The target was a phospholipase D-like domain-containing protein from Pseudomonas, possibly a single domain of it: MTSSFITPNWYRKALTRLVTEEDSLDVAVAFWGDGAQKLIHPVETKPIRIICNLKTGGTNPRVIESFLTLSREVGLQVQIRQCDVLHAKVVLGKTQAVIGSANISANGLGIEDEDSAHWLEAGVHIRERSELDKMQAWFDSLWSSAHVRAIENSDIQAAQIAWERNRQPPTPATASIPEFFSFTDFTVPSLRRAKAYALLYRSARLSDRHQAMGLRKLA

The starting nanobody, numbered sequentially along its chain, was: QVQLVESGGGSVQAGGSLRLSCAASGTLSNVSILGWFRQAPGKEREGVAALLKDIGAAYYADSVKGRFTVSLDNAKNTVYLQMNSLKPEDTALYYCAAIEYLSSRSSSNEPRRYWGQGTQVTVSA

Modelled complex:
Amino acid sequence: MTSSFITPNWYRKALTRLVTEEDSLDVAVAFWGDGAQKLIHPVETKPIRIICNLKTGGTNPRVIESFLTLSREVGLQVQIRQCDVLHAKVVLGKTQAVIGSANISANGLGIEDEDSAHWLEAGVHIRERSELDKMQAWFDSLWSSAHVRAIENSDIQAAQIAWERNRQPPTPATASIPEFFSFTDFTVPSLRRAKAYALLYRSARLSDRHQAMGLRKLA
Amino acid sequence: QVQLVESGGGSVQAGGSLRLSCAASGTLSNVSILGWFRQAPGKEREGVAALLKDIGAAYYADSVKGRFTVSLDNAKNTVYLQMNSLKPEDTALYYCAAIEYLSSRSSSNEPRRYWGQGTQVTVSA
Repeated sequence: MTSSFITPNWYRKALTRLVTEEDSLDVAVAFWGDGAQKLIHPVETKPIRIICNLKTGGTNPRVIESFLTLSREVGLQVQIRQCDVLHAKVVLGKTQAVIGSANISANGLGIEDEDSAHWLEAGVHIRERSELDKMQAWFDSLWSSAHVRAIENSDIQAAQIAWERNRQPPTPATASIPEFFSFTDFTVPSLRRAKAYALLYRSARLSDRHQAMGLRKLA
Repeated sequence: QVQLVESGGGSVQAGGSLRLSCAASGTLSNVSILGWFRQAPGKEREGVAALLKDIGAAYYADSVKGRFTVSLDNAKNTVYLQMNSLKPEDTALYYCAAIEYLSSRSSSNEPRRYWGQGTQVTVSA
């Protein structure tokens, strides 16, 4: 089996196929947005392990809570841990994996509403046993590492504050006239400006707004 | 602040169908899951079906998958459990539940849970 490059049009399909075909999932994906549960769909017979990042405001804590509640109250086999420094986007099964640019959300995977930018995602679909073994060893080591820990109630509450802050519009009355910041410099349609702008505005969601904190001079 | 009232229970022969209703009053804006649980005599309460309220995704226990369907009518604030191909093993007291997000700014260590009083389902051989 060989690896294959995934273009934007095939990324969601590759993930959906992986999730459907595999009997277990190991998911190390930093940011989880609205509708993620539709793609990563836990069932009683399929164990799922998730490592996410609740720290930086890129993950909707209600998505994570829904998985935790399904596990606790309905008995689904899903375990979720927090890693403050995770930025990986890896979905791993026993016989195939996807690694690429996309976080898990309906918006990032082509089920987007009007408020979301269409990110041009790319990745690799991996079926080669030697690479899968390396990825599995990596995930297992990460899962057990000091960087990855149980989610505490305070993590959820802090993530909600960070998530909500990034959804609030900028306060216009506190905006000074920035000498080097013009929205015309950051508007779509140029690809270079679209890259910077999409980090700030086209995703319209916090993971992109956290990346856009390198651009917070615009706020 | 959520009150839940179940109805639609009863007796039915194996292979039959029943539809349970759960009318919710109060605000559901902070509710994560609307679900159905059941408790047979001498057994622990178990989850049967759950609906993620905000996205409409449904989840089922393996013992009922393919036979039961959970749904929500937003206009009536009513959650339903359609139970088809009923078996004697489905005999239980069925409870509707609503489970809030912890992130709704509660300082509690656990999500708030609301339970109905239950409706009996009896399936005869």

All structures were computed, and each outcome reflects a prediction about the interface rather than a measured affinity.

The first mutant combined Y59→L in CDR2 with S104→A in CDR3, and it ranked lower than the starting design. Y59 had rested against target H41, P42, L70 and L76, whereas leucine only grazed L76. S104 had merely brushed target R62, and alanine made no lasting contact. Other binder contacts with target Q37, K38 and E44 also disappeared. The lost tyrosine was the likelier cause, although the pairing left this unproven.

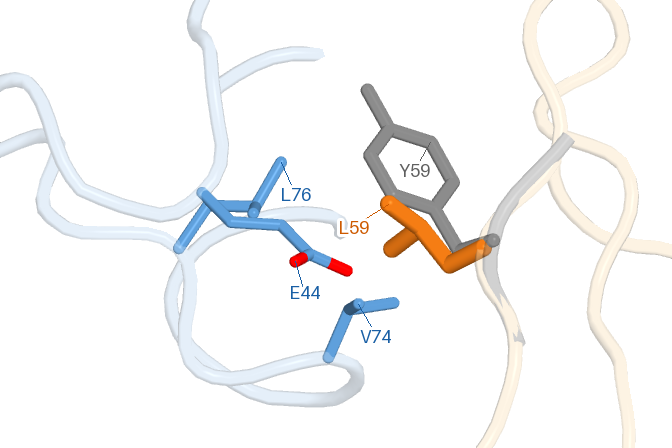
Y59→L near target E44, V74 and L76, with the old binder laid onto the new pose; in the close-ups, old side chains are gray, new ones orange and target residues blue. These views use one predicted model apiece and draw its polar contacts as dashes; the text counts only contacts that most of the models share.

Y101→Q, in CDR3, ranked far worse. The tyrosine had lain against target R62 and E65, and with glutamine the binder could not be placed with confidence. A broad ring probably covered these long, charged side chains in a way that a flexible amide could not.

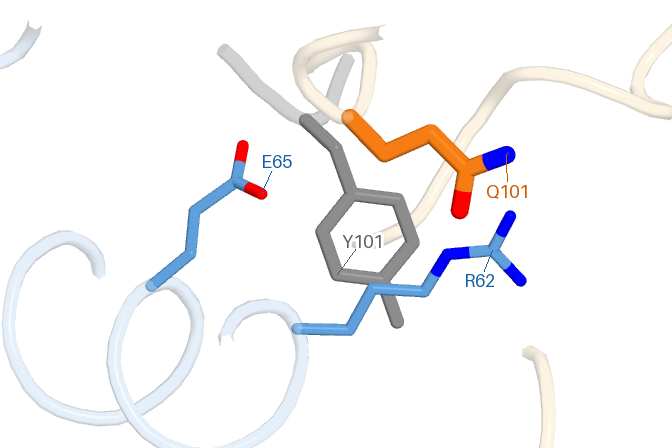
Y101→Q, with target R62 and E65.

With S32→R in CDR1, predicted binding was greatly reduced. The serine had only skimmed target S66, and the arginine mutant had no reliable binding mode. A positive charge so near target R62 may have been unfavorable.

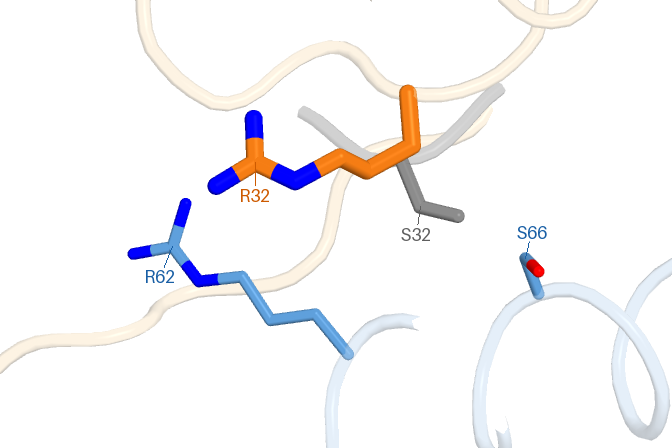
S32→R, with target R62 and S66.

Pairing S32→R with N109→Y in CDR3 gave a mutant that ranked far lower, again without a dependable pose. The backbone of N109 had formed a hydrogen bond with target N153. Since R32 alone had been enough to unsettle the complex, the result showed only that the tyrosine did not rescue it.

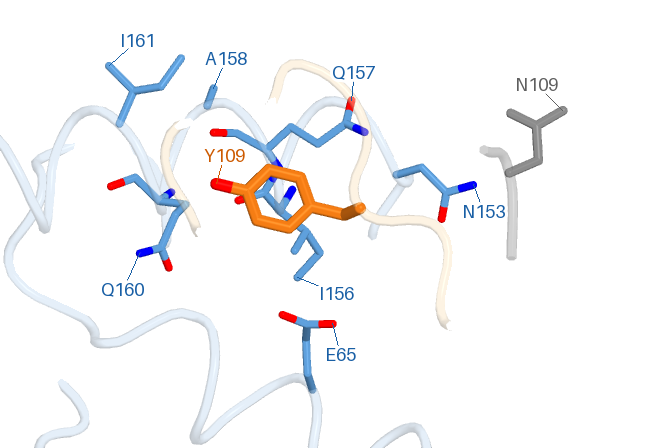
N109→Y laid onto the earlier design's pose, with target E65, N153, I156, Q157, A158, Q160 and I161.

The CDR3 mutant R113→L was expected to be a much weaker binder. R113 had lain against target E73 and formed a salt bridge with it, despite the nearby positive charge of target R72. Leucine could offer no such pairing, and the placement of the binder became uncertain. The attraction to E73 apparently outweighed any repulsion from R72.

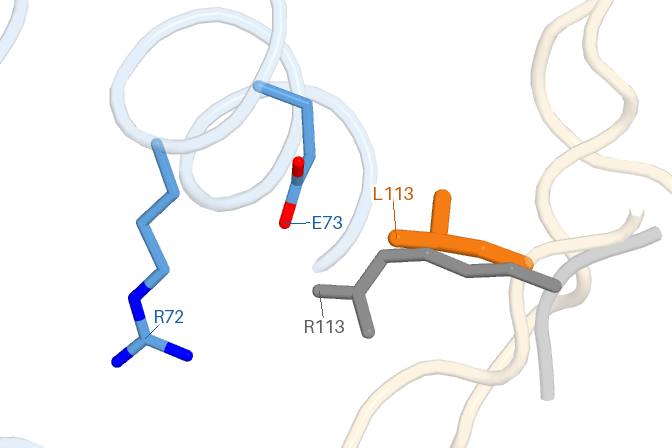
R113→L, with target R72 and E73.

S106→Y, also in CDR3, ranked worse. The serine had been in marginal contact with target Q157, and the tyrosine found no stable partner. The contacts did not explain the decline, and the starting sequence remained the working design.

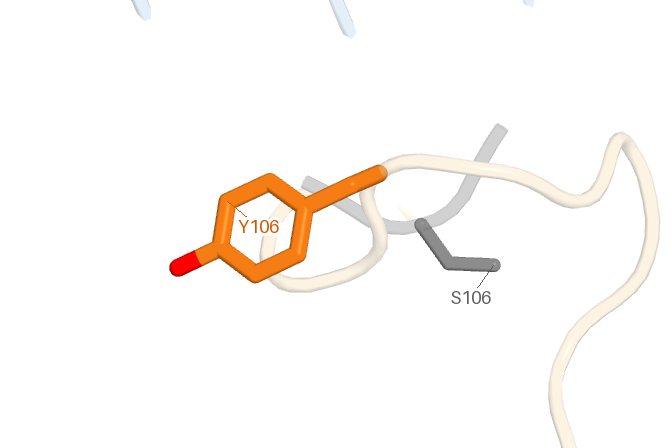
S106→Y, with no target residue close enough to be drawn.

Predicted binding was improved by L102→F in CDR3, and this mutant became the working design. Leucine had contacted target N153 while its backbone made a hydrogen bond with target E65. Phenylalanine preserved both interactions and also pressed against target E65, L68 and I156, suggesting that its ring filled this partly hydrophobic patch more fully. Elsewhere, binder S103 reached target I156, and binder D62 gained a hydrogen bond and close contact with target T45.

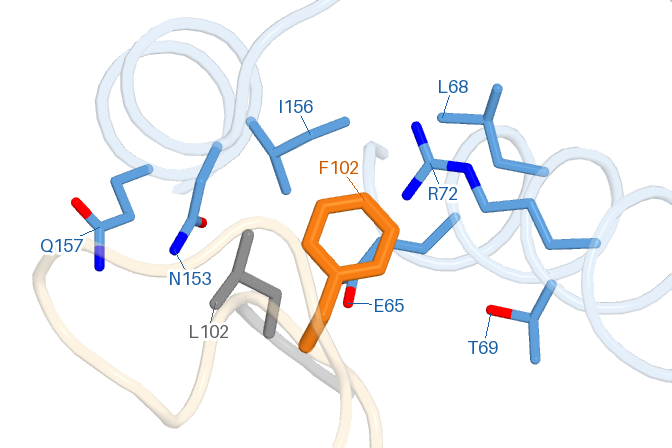
L102→F, with target E65, L68, T69, R72, N153, I156 and Q157.

F102→M ranked lower than the working design. Methionine retained the backbone hydrogen bond to target E65 but none of the side-chain packing, and the recently gained contacts of binder D62 and S103 vanished. Hydrophobicity alone seemed insufficient, perhaps because a flexible, unbranched chain did not settle against this surface.

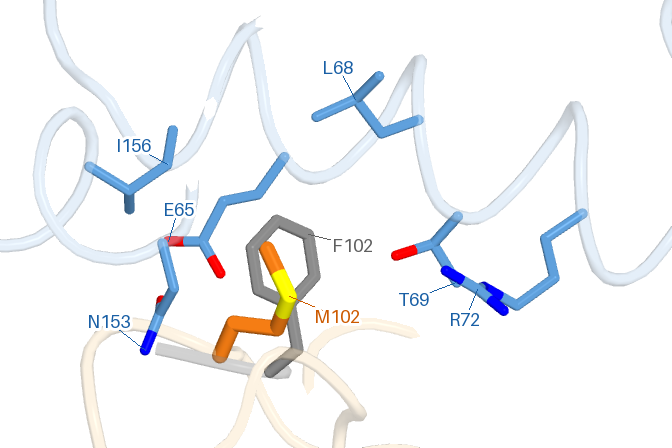
F102→M, with target E65, L68, T69, R72, N153 and I156.

Predicted binding was reduced by F102→Y. The tyrosine kept its interactions with target E65 and L68 and added packing and a hydrogen bond with R72, but it left N153 and I156. The binder also lost its hold on target T45 and a hydrogen bond from Y59 to the backbone of target Q37. The hydroxyl may have drawn the ring toward R72, at a cost that the new bond did not repay.

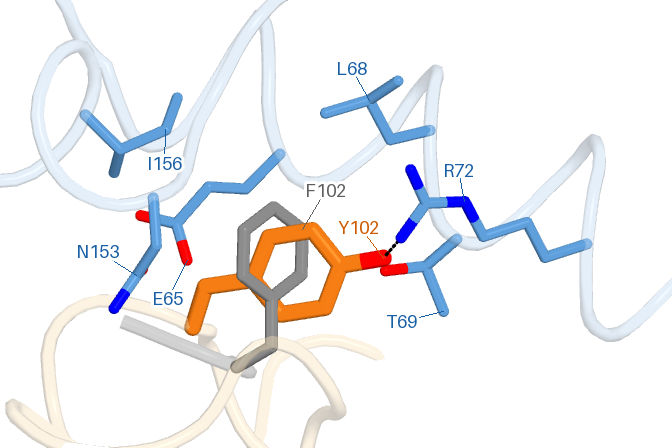
F102→Y, with target E65, L68, T69, R72, N153 and I156.

A mutant carrying S32→M in CDR1 and A50→L in CDR2 ranked higher, and both mutations entered the working design. Where serine had scarcely reached target S66, methionine lay across E65, S66 and T69. Alanine had met only target V74, while leucine engaged L70 as well. Binder G47 gained a backbone-to-backbone hydrogen bond with target E73, and binder N30 bonded to target R62, although binder D62 lost its hydrogen bonds to target E44 and T45. Both larger, nonpolar side chains plausibly filled space along the target helix, but their contributions could not be separated. The accommodation of methionine suggested that length alone had not been the difficulty with R32.

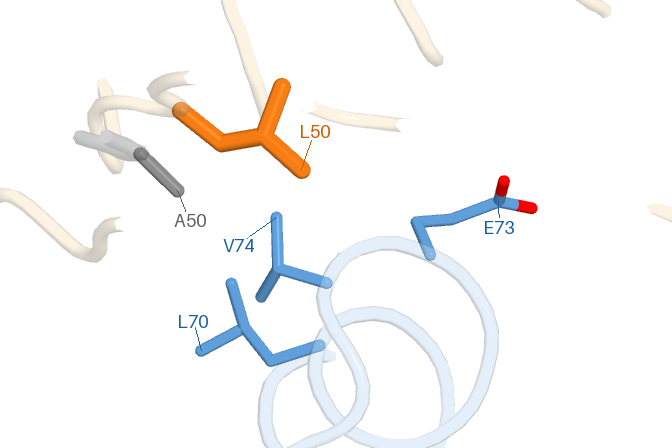
A50→L, with target L70, E73 and V74.

The Y101→K mutant was expected to be a weaker binder. Lysine stayed against target R62 but lost the tyrosine's contact with E65, and formed no salt bridge with it. The backbone of binder F102 gained a hydrogen bond to R62, while binder N30 lost its own. Together with the glutamine result, this suggested that the site favored an aromatic surface over a flexible polar or charged chain.

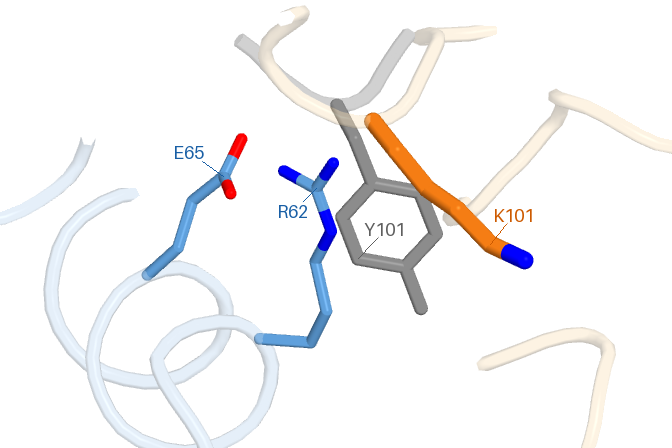
Y101→K, with target R62 and E65.

F102→L, which restored the original residue, ranked better and was carried forward. In the design containing M32 and L50, the phenylalanine had contacted target N153 and Q157, no longer reaching L68 or I156. Leucine touched N153, I156 and Q157 and kept the backbone hydrogen bond to target E65, while the backbone of binder S103 gained a hydrogen bond to Q157. The preference at position 102 had thus reversed, probably because the intervening mutations had altered how CDR3 sat on the target.

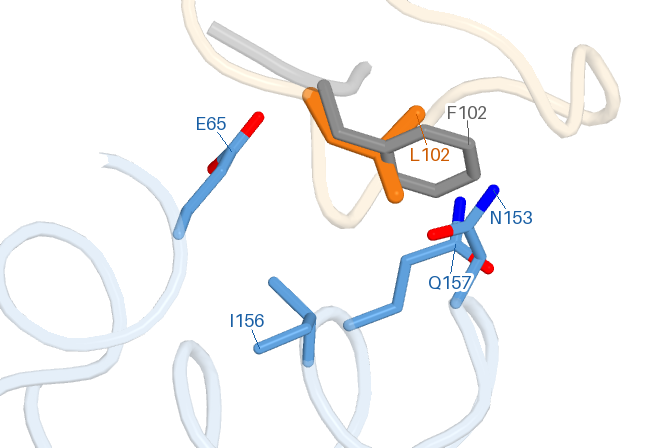
F102→L, with target E65, N153, I156 and Q157.

S103→G, in CDR3, left predicted binding essentially unchanged, and the working design kept its serine. The hydrogen bond to target Q157 came from the backbone and survived with glycine, although neighboring binder S104 slipped away from Q157. The serine side chain therefore appeared to contribute little.

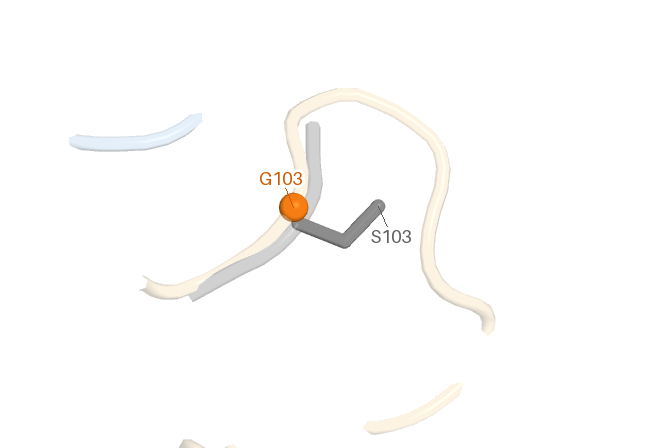
S103→G, with no target residue close enough to be drawn.

Y59→I ranked far lower. The tyrosine had spanned target H41, L70 and L76, but isoleucine reached only L76, and the whole binder shifted. New contacts arose with target Q37, S66 and L70, while binder M32, I33 and F37 lost theirs with target E65, T69 and E73, respectively. Echoing the earlier leucine mutant, this implied that a shorter aliphatic chain could not replace the ring, which probably helped to hold the binder's orientation.

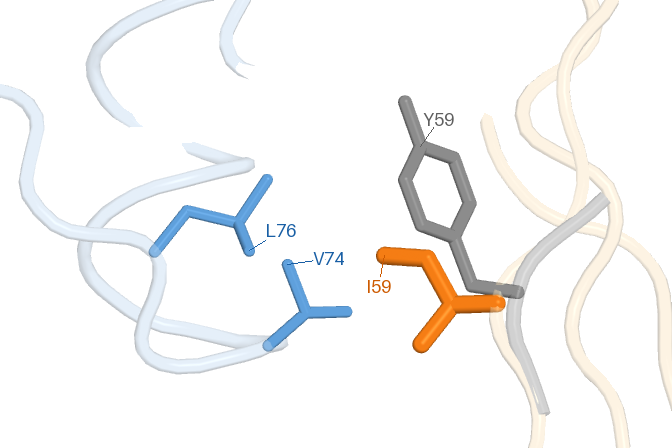
Y59→I near target V74 and L76, with the old binder laid onto the new pose.

The L50→H mutant ranked worse. Leucine had fitted against target L70, E73 and V74, of which histidine retained only V74. Binder I99 gained contact with E73, but the backbone hydrogen bond between binder G47 and E73 was lost. A flat, polar imidazole was presumably a poorer match for the nonpolar surface of L70 and V74.

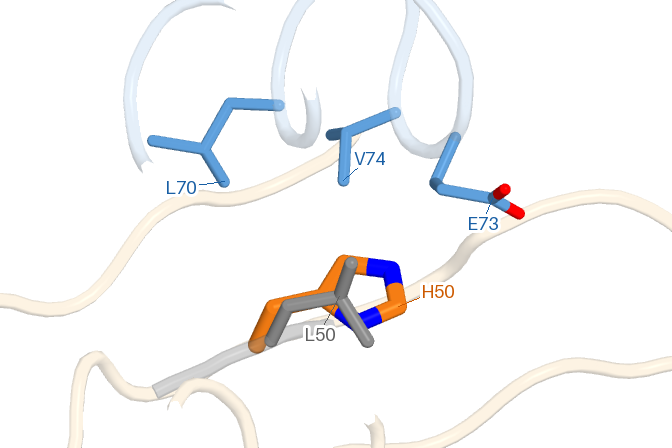
L50→H, with target L70, E73 and V74.

The best design overall differed from the start only by S32→M and A50→L, position 102 having returned to leucine. It ranked far higher than the starting nanobody, and its interface was predicted with confidence.

Its sequence was: QVQLVESGGGSVQAGGSLRLSCAASGTLSNVMILGWFRQAPGKEREGVALLLKDIGAAYYADSVKGRFTVSLDNAKNTVYLQMNSLKPEDTALYYCAAIEYLSSRSSSNEPRRYWGQGTQVTVSA

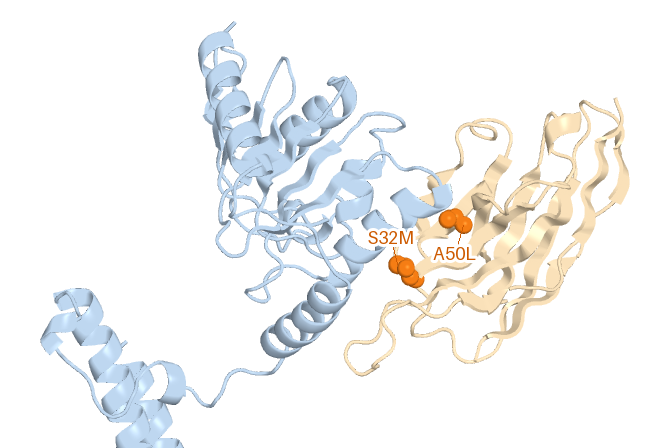
The final complex, with the target in pale blue, the binder in pale orange and the side chains that differ from the start as orange spheres.

Taken together, the predictions favored a binder that covered the helical face running from target R62 to V74 and reached the patches on either side. They favored tyrosine at binder position 59, spanning target H41, L70 and L76, and at position 101, against target R62 and E65, along with arginine at 113 to pair with target E73. Methionine at 32, over target E65, S66 and T69, and leucine at 50, on target L70 and V74, were favored as a pair. Position 102 called for a hydrophobic side chain able to reach target N153 and I156, with leucine preferred to phenylalanine once M32 and L50 were present. Position 103 acted through its backbone and tolerated glycine.

The predictions disfavored replacing Y59 with an aliphatic residue or Y101 with a flexible polar one, and exchanging the charge at 113 for leucine. They also argued against arginine at 32, histidine at 50, tyrosine at 106, and methionine or tyrosine at 102, although the reversal at 102 showed that such preferences could depend on the rest of the interface.